# Designing a minibinder for an Ilumatobacter anti-sigma factor antagonist

The site on this anti-sigma factor antagonist from Ilumatobacter poses a problem of mixed chemistry. Leucines, valines and phenylalanines lie across its helices and loops, interspersed with serines, glutamines and charged residues. A binder has to cover the greasy surface without stranding polar groups away from water or a partner.

The target sequence is: MDHQSDPSVDDLSVEADGNRLLVRGEIDAHTAPRLGQALEAIDGDVVLDLSETDFVDSSGLRVLVQHHQAFAARNSSMVIADPSSPVERVFELSSLDDFFDIRHS

The starting design, an 81-residue minibinder with three helices, is: SKKSKSPKELIEALDDLKDKFEKNILKFLDKVDDDDDDDDDDDSADDVDKKVAKKFKKQGKKFIEDFKDGLDELIEKIKKS

Here is the predicted structure of the unmutated complex.
């Protein structure tokens, strides 16, 4: 019995492995709260892997800035790893490429 | 890498980001609107900018206003901490 595809299930997925979060999908107004909750659960530094993130809109950018500042305020860091091409372009266009700590492997 | 900043430095960075964000997004959207004259349909390098522009245009100027309002809220939190 075949399962019908359901385009309404294109949610964000956040997979945690210790202090590394792998984010898939788009970070937008509907999904950004889930990412925020995952970030709030991290003690110490976080590595936010955006290599499978398809896009980030204004709601997503706001959550990222907010948590970057929250980590910095408690003497910790939010490192963004390997942003996908669309996400990296959004950071560049938003002047966030120098604001965030971005690493490429 | 950056270490923690003083509250004053954090606020100044957010104020600066607020102005740069608006200026750069508006400039990018304006530049992409001029692309209609090109019939260059090469498939690689420009696809990222077109995807980004399409998403930003869908949200309109509310995108900029909401982001700036969020930064203002964060600034107020830092001032009170």

Nothing here is measured; the structures and all effects on binding are a model's predictions. Each variant makes one or more changes to the binder and is compared with the incumbent, the best design so far.

1. The predicted takeaway for K27D is that binding holds steady. Neither lysine nor aspartate at this helix 1 position keeps a lasting contact with the target, which probably explains why reversing the charge matters so little. Binder L17 loses contact with target V65 at no apparent cost. The starting design remains the incumbent.

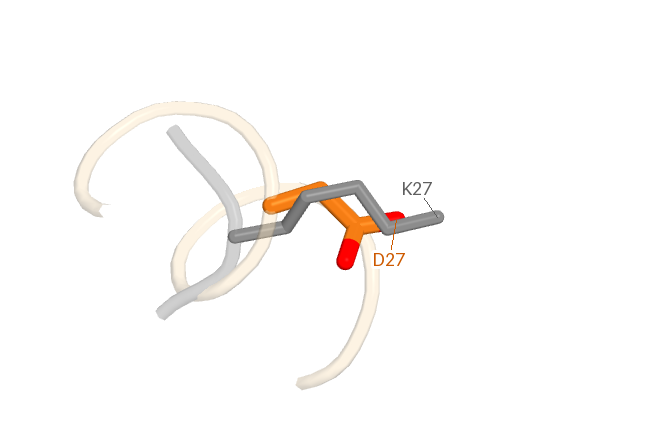
Close-up of K27D, with the old side chain gray and the new one orange; target residues, blue in these close-ups, are too distant to appear here. Only one of the repeated predictions is pictured each time, with dashes for its possible hydrogen bonds; a bond that most other predictions lack is treated as absent in the text.

2. Versus the incumbent, the F67I variant is predicted to be the weaker binder. On helix 3, the phenylalanine lies against target L61, R62 and V65, whereas isoleucine meets only target S58. Contacts with target V65, Q69 and N75 also disappear elsewhere. The smaller, branched side chain seems unable to cover the surface that the ring spans, and F67 stays.

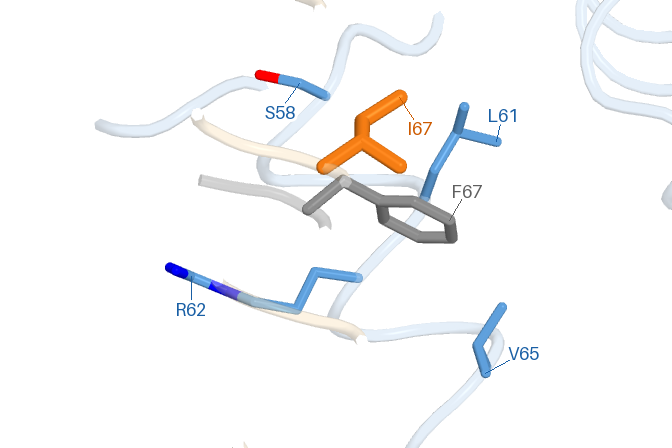
F67I beside target S58, L61, R62 and V65.

3. What K51Q is expected to do to binding is leave it as is. The helix 2 lysine has no persistent partner on the target, while glutamine rests against target P86. An added contact need not bring a net benefit, and the change is not carried forward.

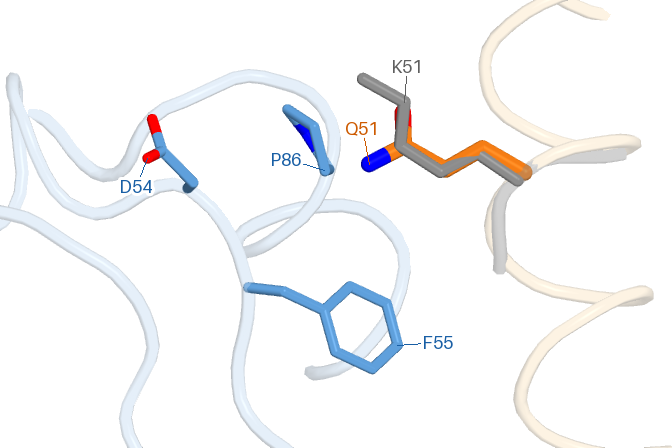
K51Q with target D54, F55 and P86.

4. Computed for L17I: tighter binding to the target. This helix 1 residue keeps its hydrophobic contacts with target L96 and F99 but gives up V65. Binder N24 gains a hydrogen bond to the backbone of target L93, and binder V52 reaches target P86, while contacts with target R62, Q69 and N75 are lost. Isoleucine branches closer to the backbone than leucine and may seat the binder differently. L17I is kept.

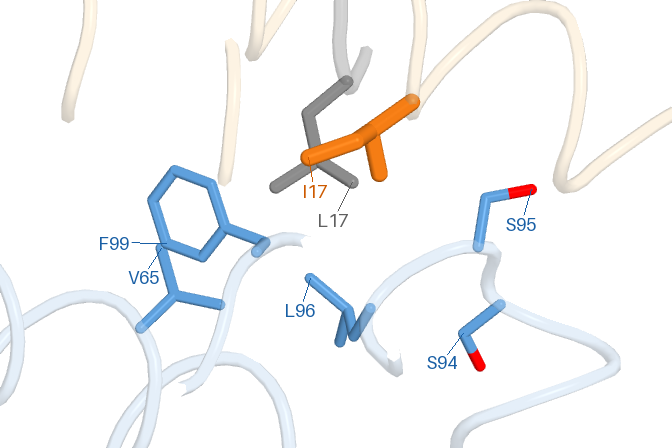
L17I among target V65, S94, S95, L96 and F99.

5. For L74A, the takeaway is that predicted binding improves. The helix 3 leucine presses against target V65 and Q66; alanine only grazes V65. Meanwhile binder F56 and F67 reach target L93 and S94, respectively, and binder E73 forms a hydrogen bond with target Q66. Removing bulk plausibly lets other side chains settle closer, despite lost contacts from binder K20 and N24. L74A joins the incumbent.

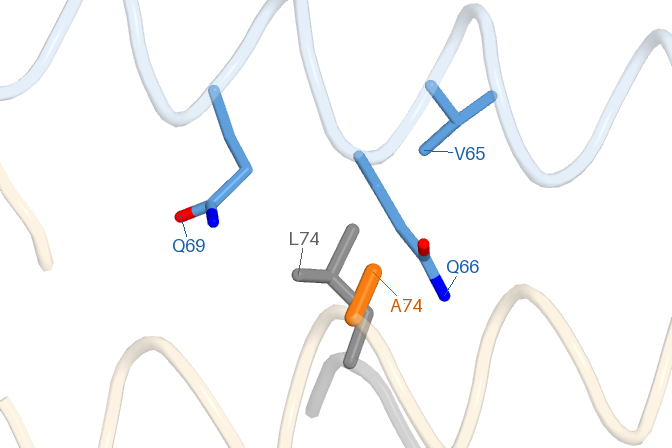
L74A facing target V65, Q66 and Q69.

6. The variant combining K2Y and F21G is modelled as a stronger binder than the incumbent. Position 2, in the N-terminal loop, makes no stable target contact before or after. On helix 1, F21 leans on target S94, whereas glycine just skims target L93, S94 and S95. Binder N24 and I25 gain packing against that stretch, suggesting that losing the ring makes room. Neither change can be credited alone, and both are kept.

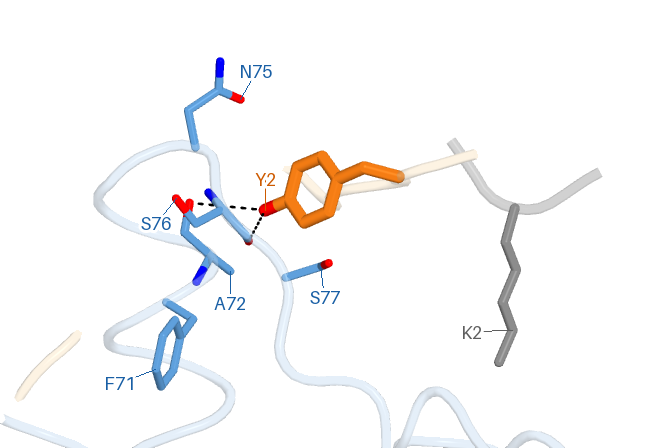
K2Y, with the old binder laid onto the new pose, near target F71, A72, N75, S76 and S77.

7. V52L leaves predicted binding where it is. The helix 2 valine touches target F55, P86, R89 and V90, and leucine retains all but P86. Binder F56 loses target V90, and binder I25 loses target S94. The patch appears to accept a larger aliphatic group without rewarding it, so V52 stays.

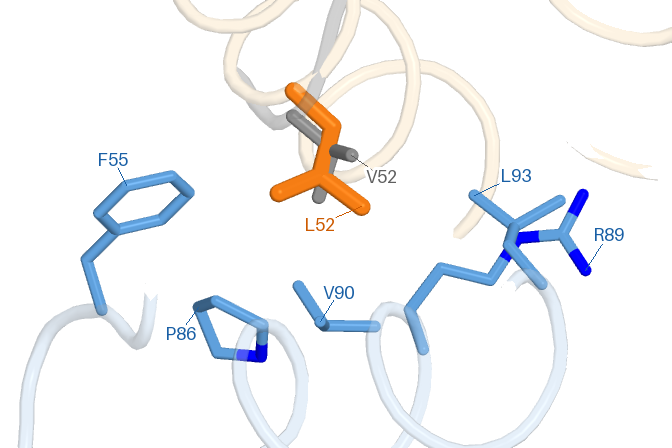
V52L against target F55, P86, R89, V90 and L93.

8. Computed for F56Y: weaker binding to the target. This helix 2 phenylalanine sits among target F55, V90 and L93, all nonpolar. Tyrosine loses V90, and binder I25 and Q59 lose their packing against target S94 and D57. A likely reason is that the added hydroxyl is costly to bury here and displaces the ring. The incumbent keeps F56.

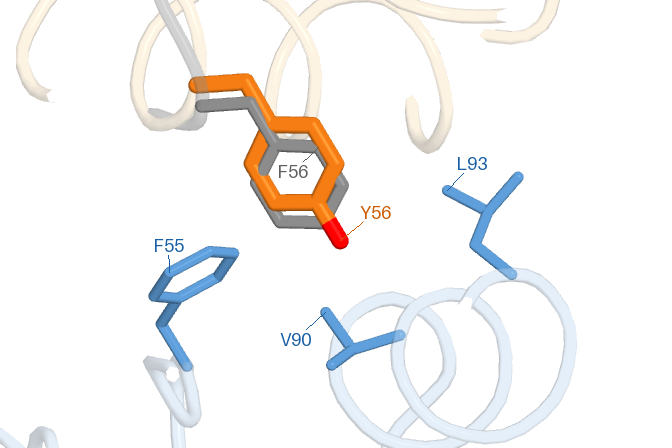
F56Y with target F55, V90 and L93.

9. The takeaway for K51E is that modelled binding holds steady. In the incumbent, K51 now rests on target P86, and glutamate does the same. Since opposite charges serve equally well, the contact probably involves the methylene groups that both side chains share. The change is set aside.

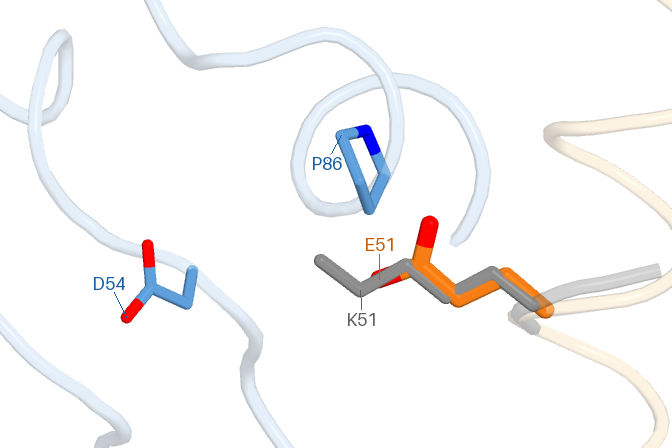
K51E near target D54 and P86.

10. Versus the incumbent, the variant with I17L and F67H is expected to be the weaker binder. Leucine at 17 keeps target S95 and F99 but loses L96. Histidine at 67 retains the phenylalanine's contacts with target L61 and S94 and adds L96. Undoing an earlier gain and placing a polar ring among leucines could each carry a cost, but this pairing cannot separate them. Neither is kept.

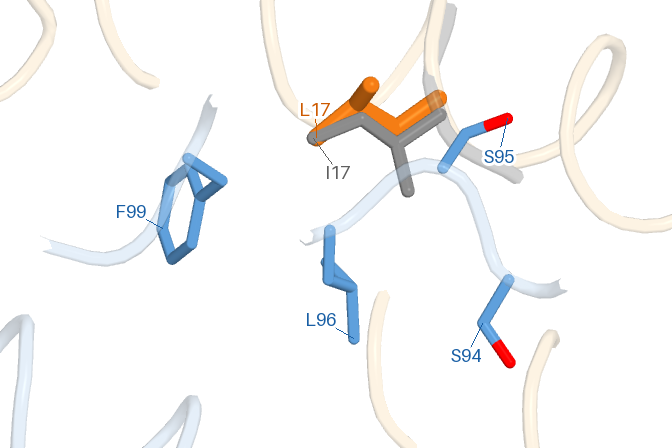
I17L beside target S94, S95, L96 and F99.

11. What K77L does to binding, by prediction, is leave it unchanged. The helix 3 lysine only brushes target Q66, and leucine finds no lasting partner. A hydrophobic side chain presumably offers little where it has no target surface to cover. K77 stays.

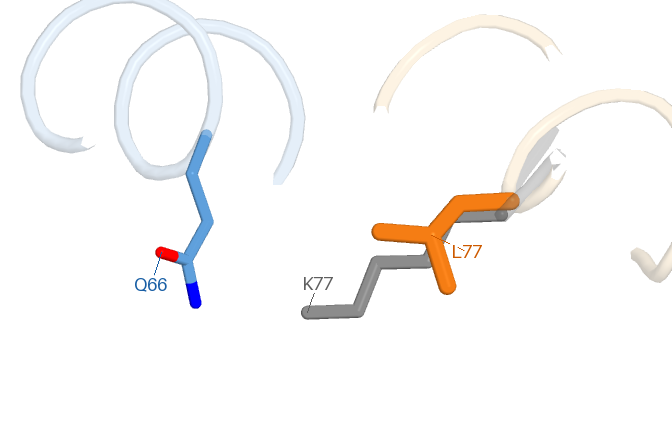
K77L and target Q66.

12. The computed result for I17G is weaker binding. Isoleucine covers target S95, L96 and F99, while glycine makes only glancing contact with target S94 and S95. New contacts from binder N24 and I78 do not make up the difference. The likely cost is lost hydrophobic packing, perhaps compounded by glycine's tendency to loosen a helix. I17 is retained.

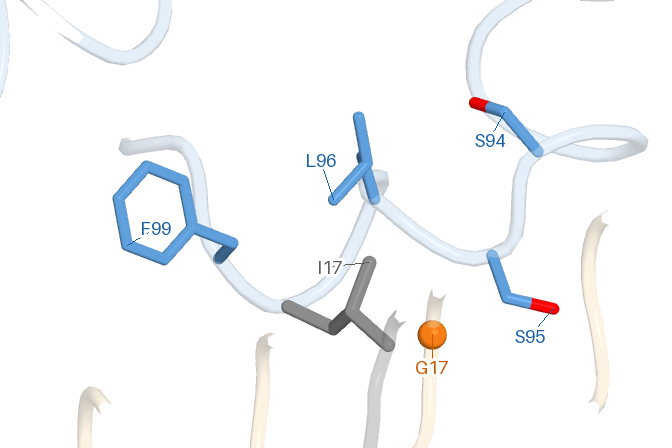
I17G with target S94, S95, L96 and F99.

13. The takeaway for G21D is that predicted binding deteriorates. Where glycine lightly touches target L93 through S95, aspartate presses on S94, and binder I25 loses its own contact with that serine. Other contacts appear, including binder A13 with target F99. Even so, crowding a carboxylate into this close approach may cost more than they return. G21 stays.

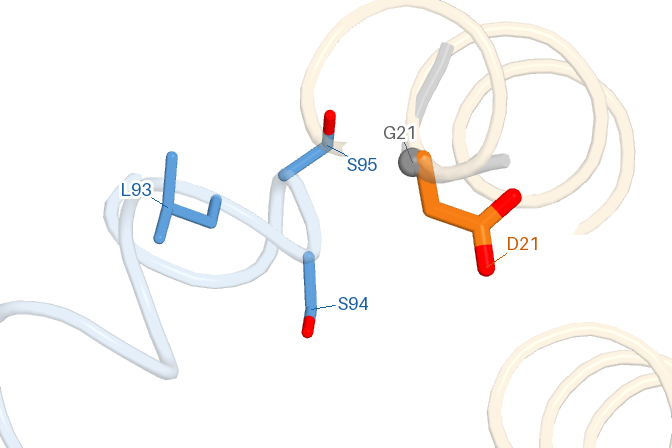
G21D opposite target L93, S94 and S95.

14. Against the incumbent, the variant with Y2W and I25V is predicted to be an equally good binder. Unlike the tyrosine, tryptophan settles against target H68 and F99 and forms a hydrogen bond to the F99 backbone. On helix 1, shortening I25 to valine preserves contact with target L93 but loses S94. The effects may cancel, or both may be small. Neither change is adopted.

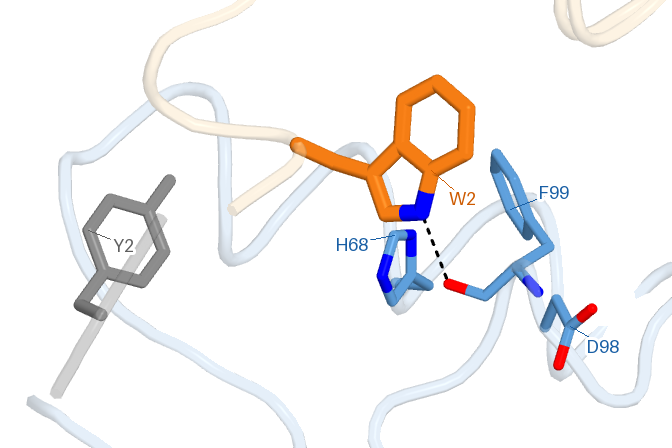
Y2W, with the old binder laid onto the new pose, near target H68, D98 and F99.

15. K51Q, tried again on the current incumbent, leaves expected binding as is. This time lysine is the residue lying against target P86, and glutamine scarcely reaches it. The contact shifts in the opposite direction from variant 3 with the same outcome, suggesting that it contributes little. K51 remains.

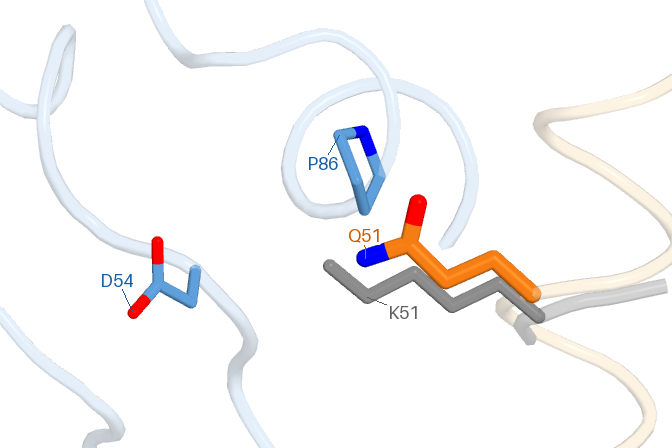
K51Q alongside target D54 and P86.

16. Computed for G70L: tighter binding to the target. The helix 3 glycine hardly meets target R62, whereas leucine fits against target L61, R62 and V65, the patch that F67 covers in the starting design. Binder L71 loses target V65, but binder K3 and the A74 backbone gain hydrogen bonds to target S77 and Q69, respectively. Leucine probably fills a gap and may also steady the helix. G70L is kept.

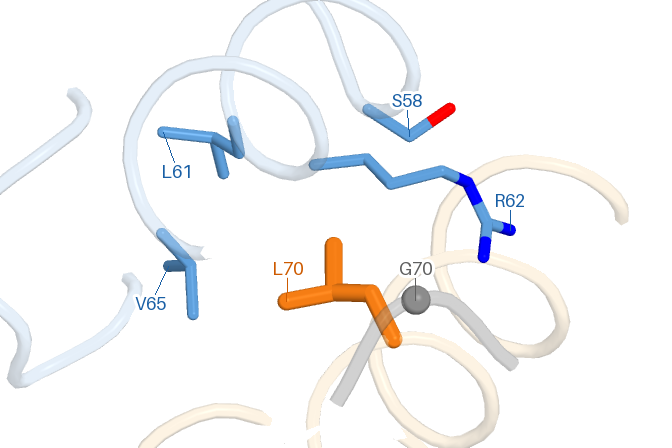
G70L among target S58, L61, R62 and V65.

17. For D49P with F67N, the takeaway is that predicted binding deteriorates sharply. In the incumbent, D49 on helix 2 forms a salt bridge with target R89, and F67 touches target S94. The variant cannot be placed reliably on the target, so its contacts offer no explanation. Proline removes the charge and may distort the helix, while asparagine replaces a large nonpolar ring with a small amide. Either or both could be responsible, and both are dropped.

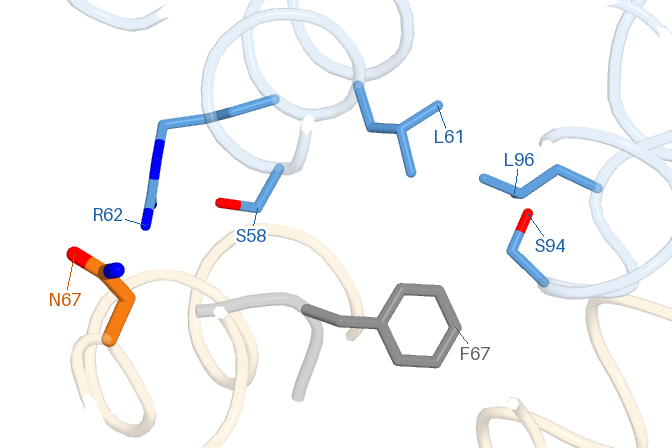
F67N, with the variant laid onto the earlier design's pose, near target S58, L61, R62, S94 and L96.

18. Versus the incumbent, the variant with Y2I and F56L is modelled as an equally good binder. By now Y2 lies against target H68, Q69, A72 and F99, with a hydrogen bond to Q69; isoleucine merely skirts that area. Leucine at 56 keeps target F55 but loses V90 and L93. Binder Q59 gains a hydrogen bond to the backbone of target S58, yet the contacts do not readily explain why so much lost packing is tolerated. The incumbent stands.

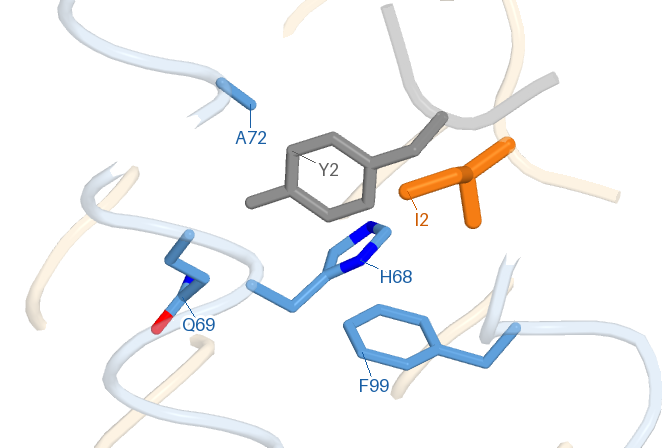
Y2I with target H68, Q69, A72 and F99.

The best design overall is variant 16, which carries K2Y, L17I, F21G, G70L and L74A. It is predicted to bind far better than the starting design, and its interface is modelled with confidence.

Its sequence is: SYKSKSPKELIEALDDIKDKGEKNILKFLDKVDDDDDDDDDDDSADDVDKKVAKKFKKQGKKFIEDFKDLLDEAIEKIKKS

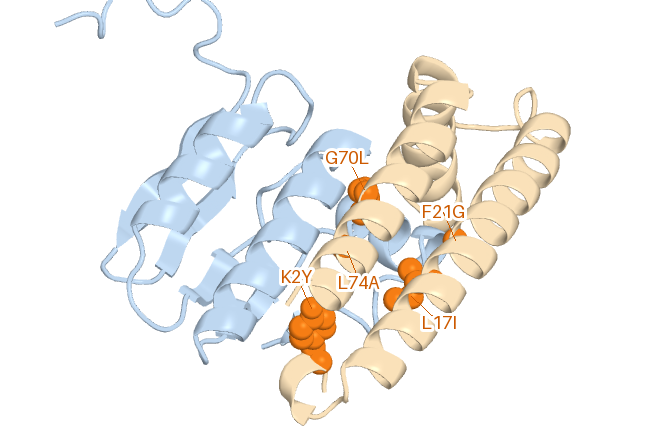
The whole final complex, with the target pale blue, the binder pale orange and side chains that differ from the start as orange spheres.

The predictions favor a nonpolar center with side chains sized to the available space. On helix 1, that means isoleucine at 17 against target L96 and F99, with I25 and F28 covering target L93. On helix 2, V52 and F56 cover target F55 and V90, although leucine is tolerated at 52 and, alongside Y2I, at 56. On helix 3, they favor phenylalanine at 67 and leucine at 70, the latter against target L61, R62 and V65. Small residues suit other places: alanine at binder position 74 and probably glycine at 21, whose benefit is seen only together with K2Y.

Polar contacts border this center in the model. Binder D49, K55 and E73 form salt bridges with target R89, E26 and R62, respectively, though none is tested alone. The changes tried at binder positions 27, 51 and 77 make little predicted difference, and no particular side chain is shown to be necessary at position 2.

The predictions argue against a hydroxyl on the ring at binder position 56, aspartate at 21, glycine at 17 and isoleucine at 67. Polar residues at 67 and proline at 49 are also suspect, on the less direct evidence of paired changes. What they favor is hydrophobic bulk where there is a gap to fill, and small residues where the binder's helices need to come close to the target.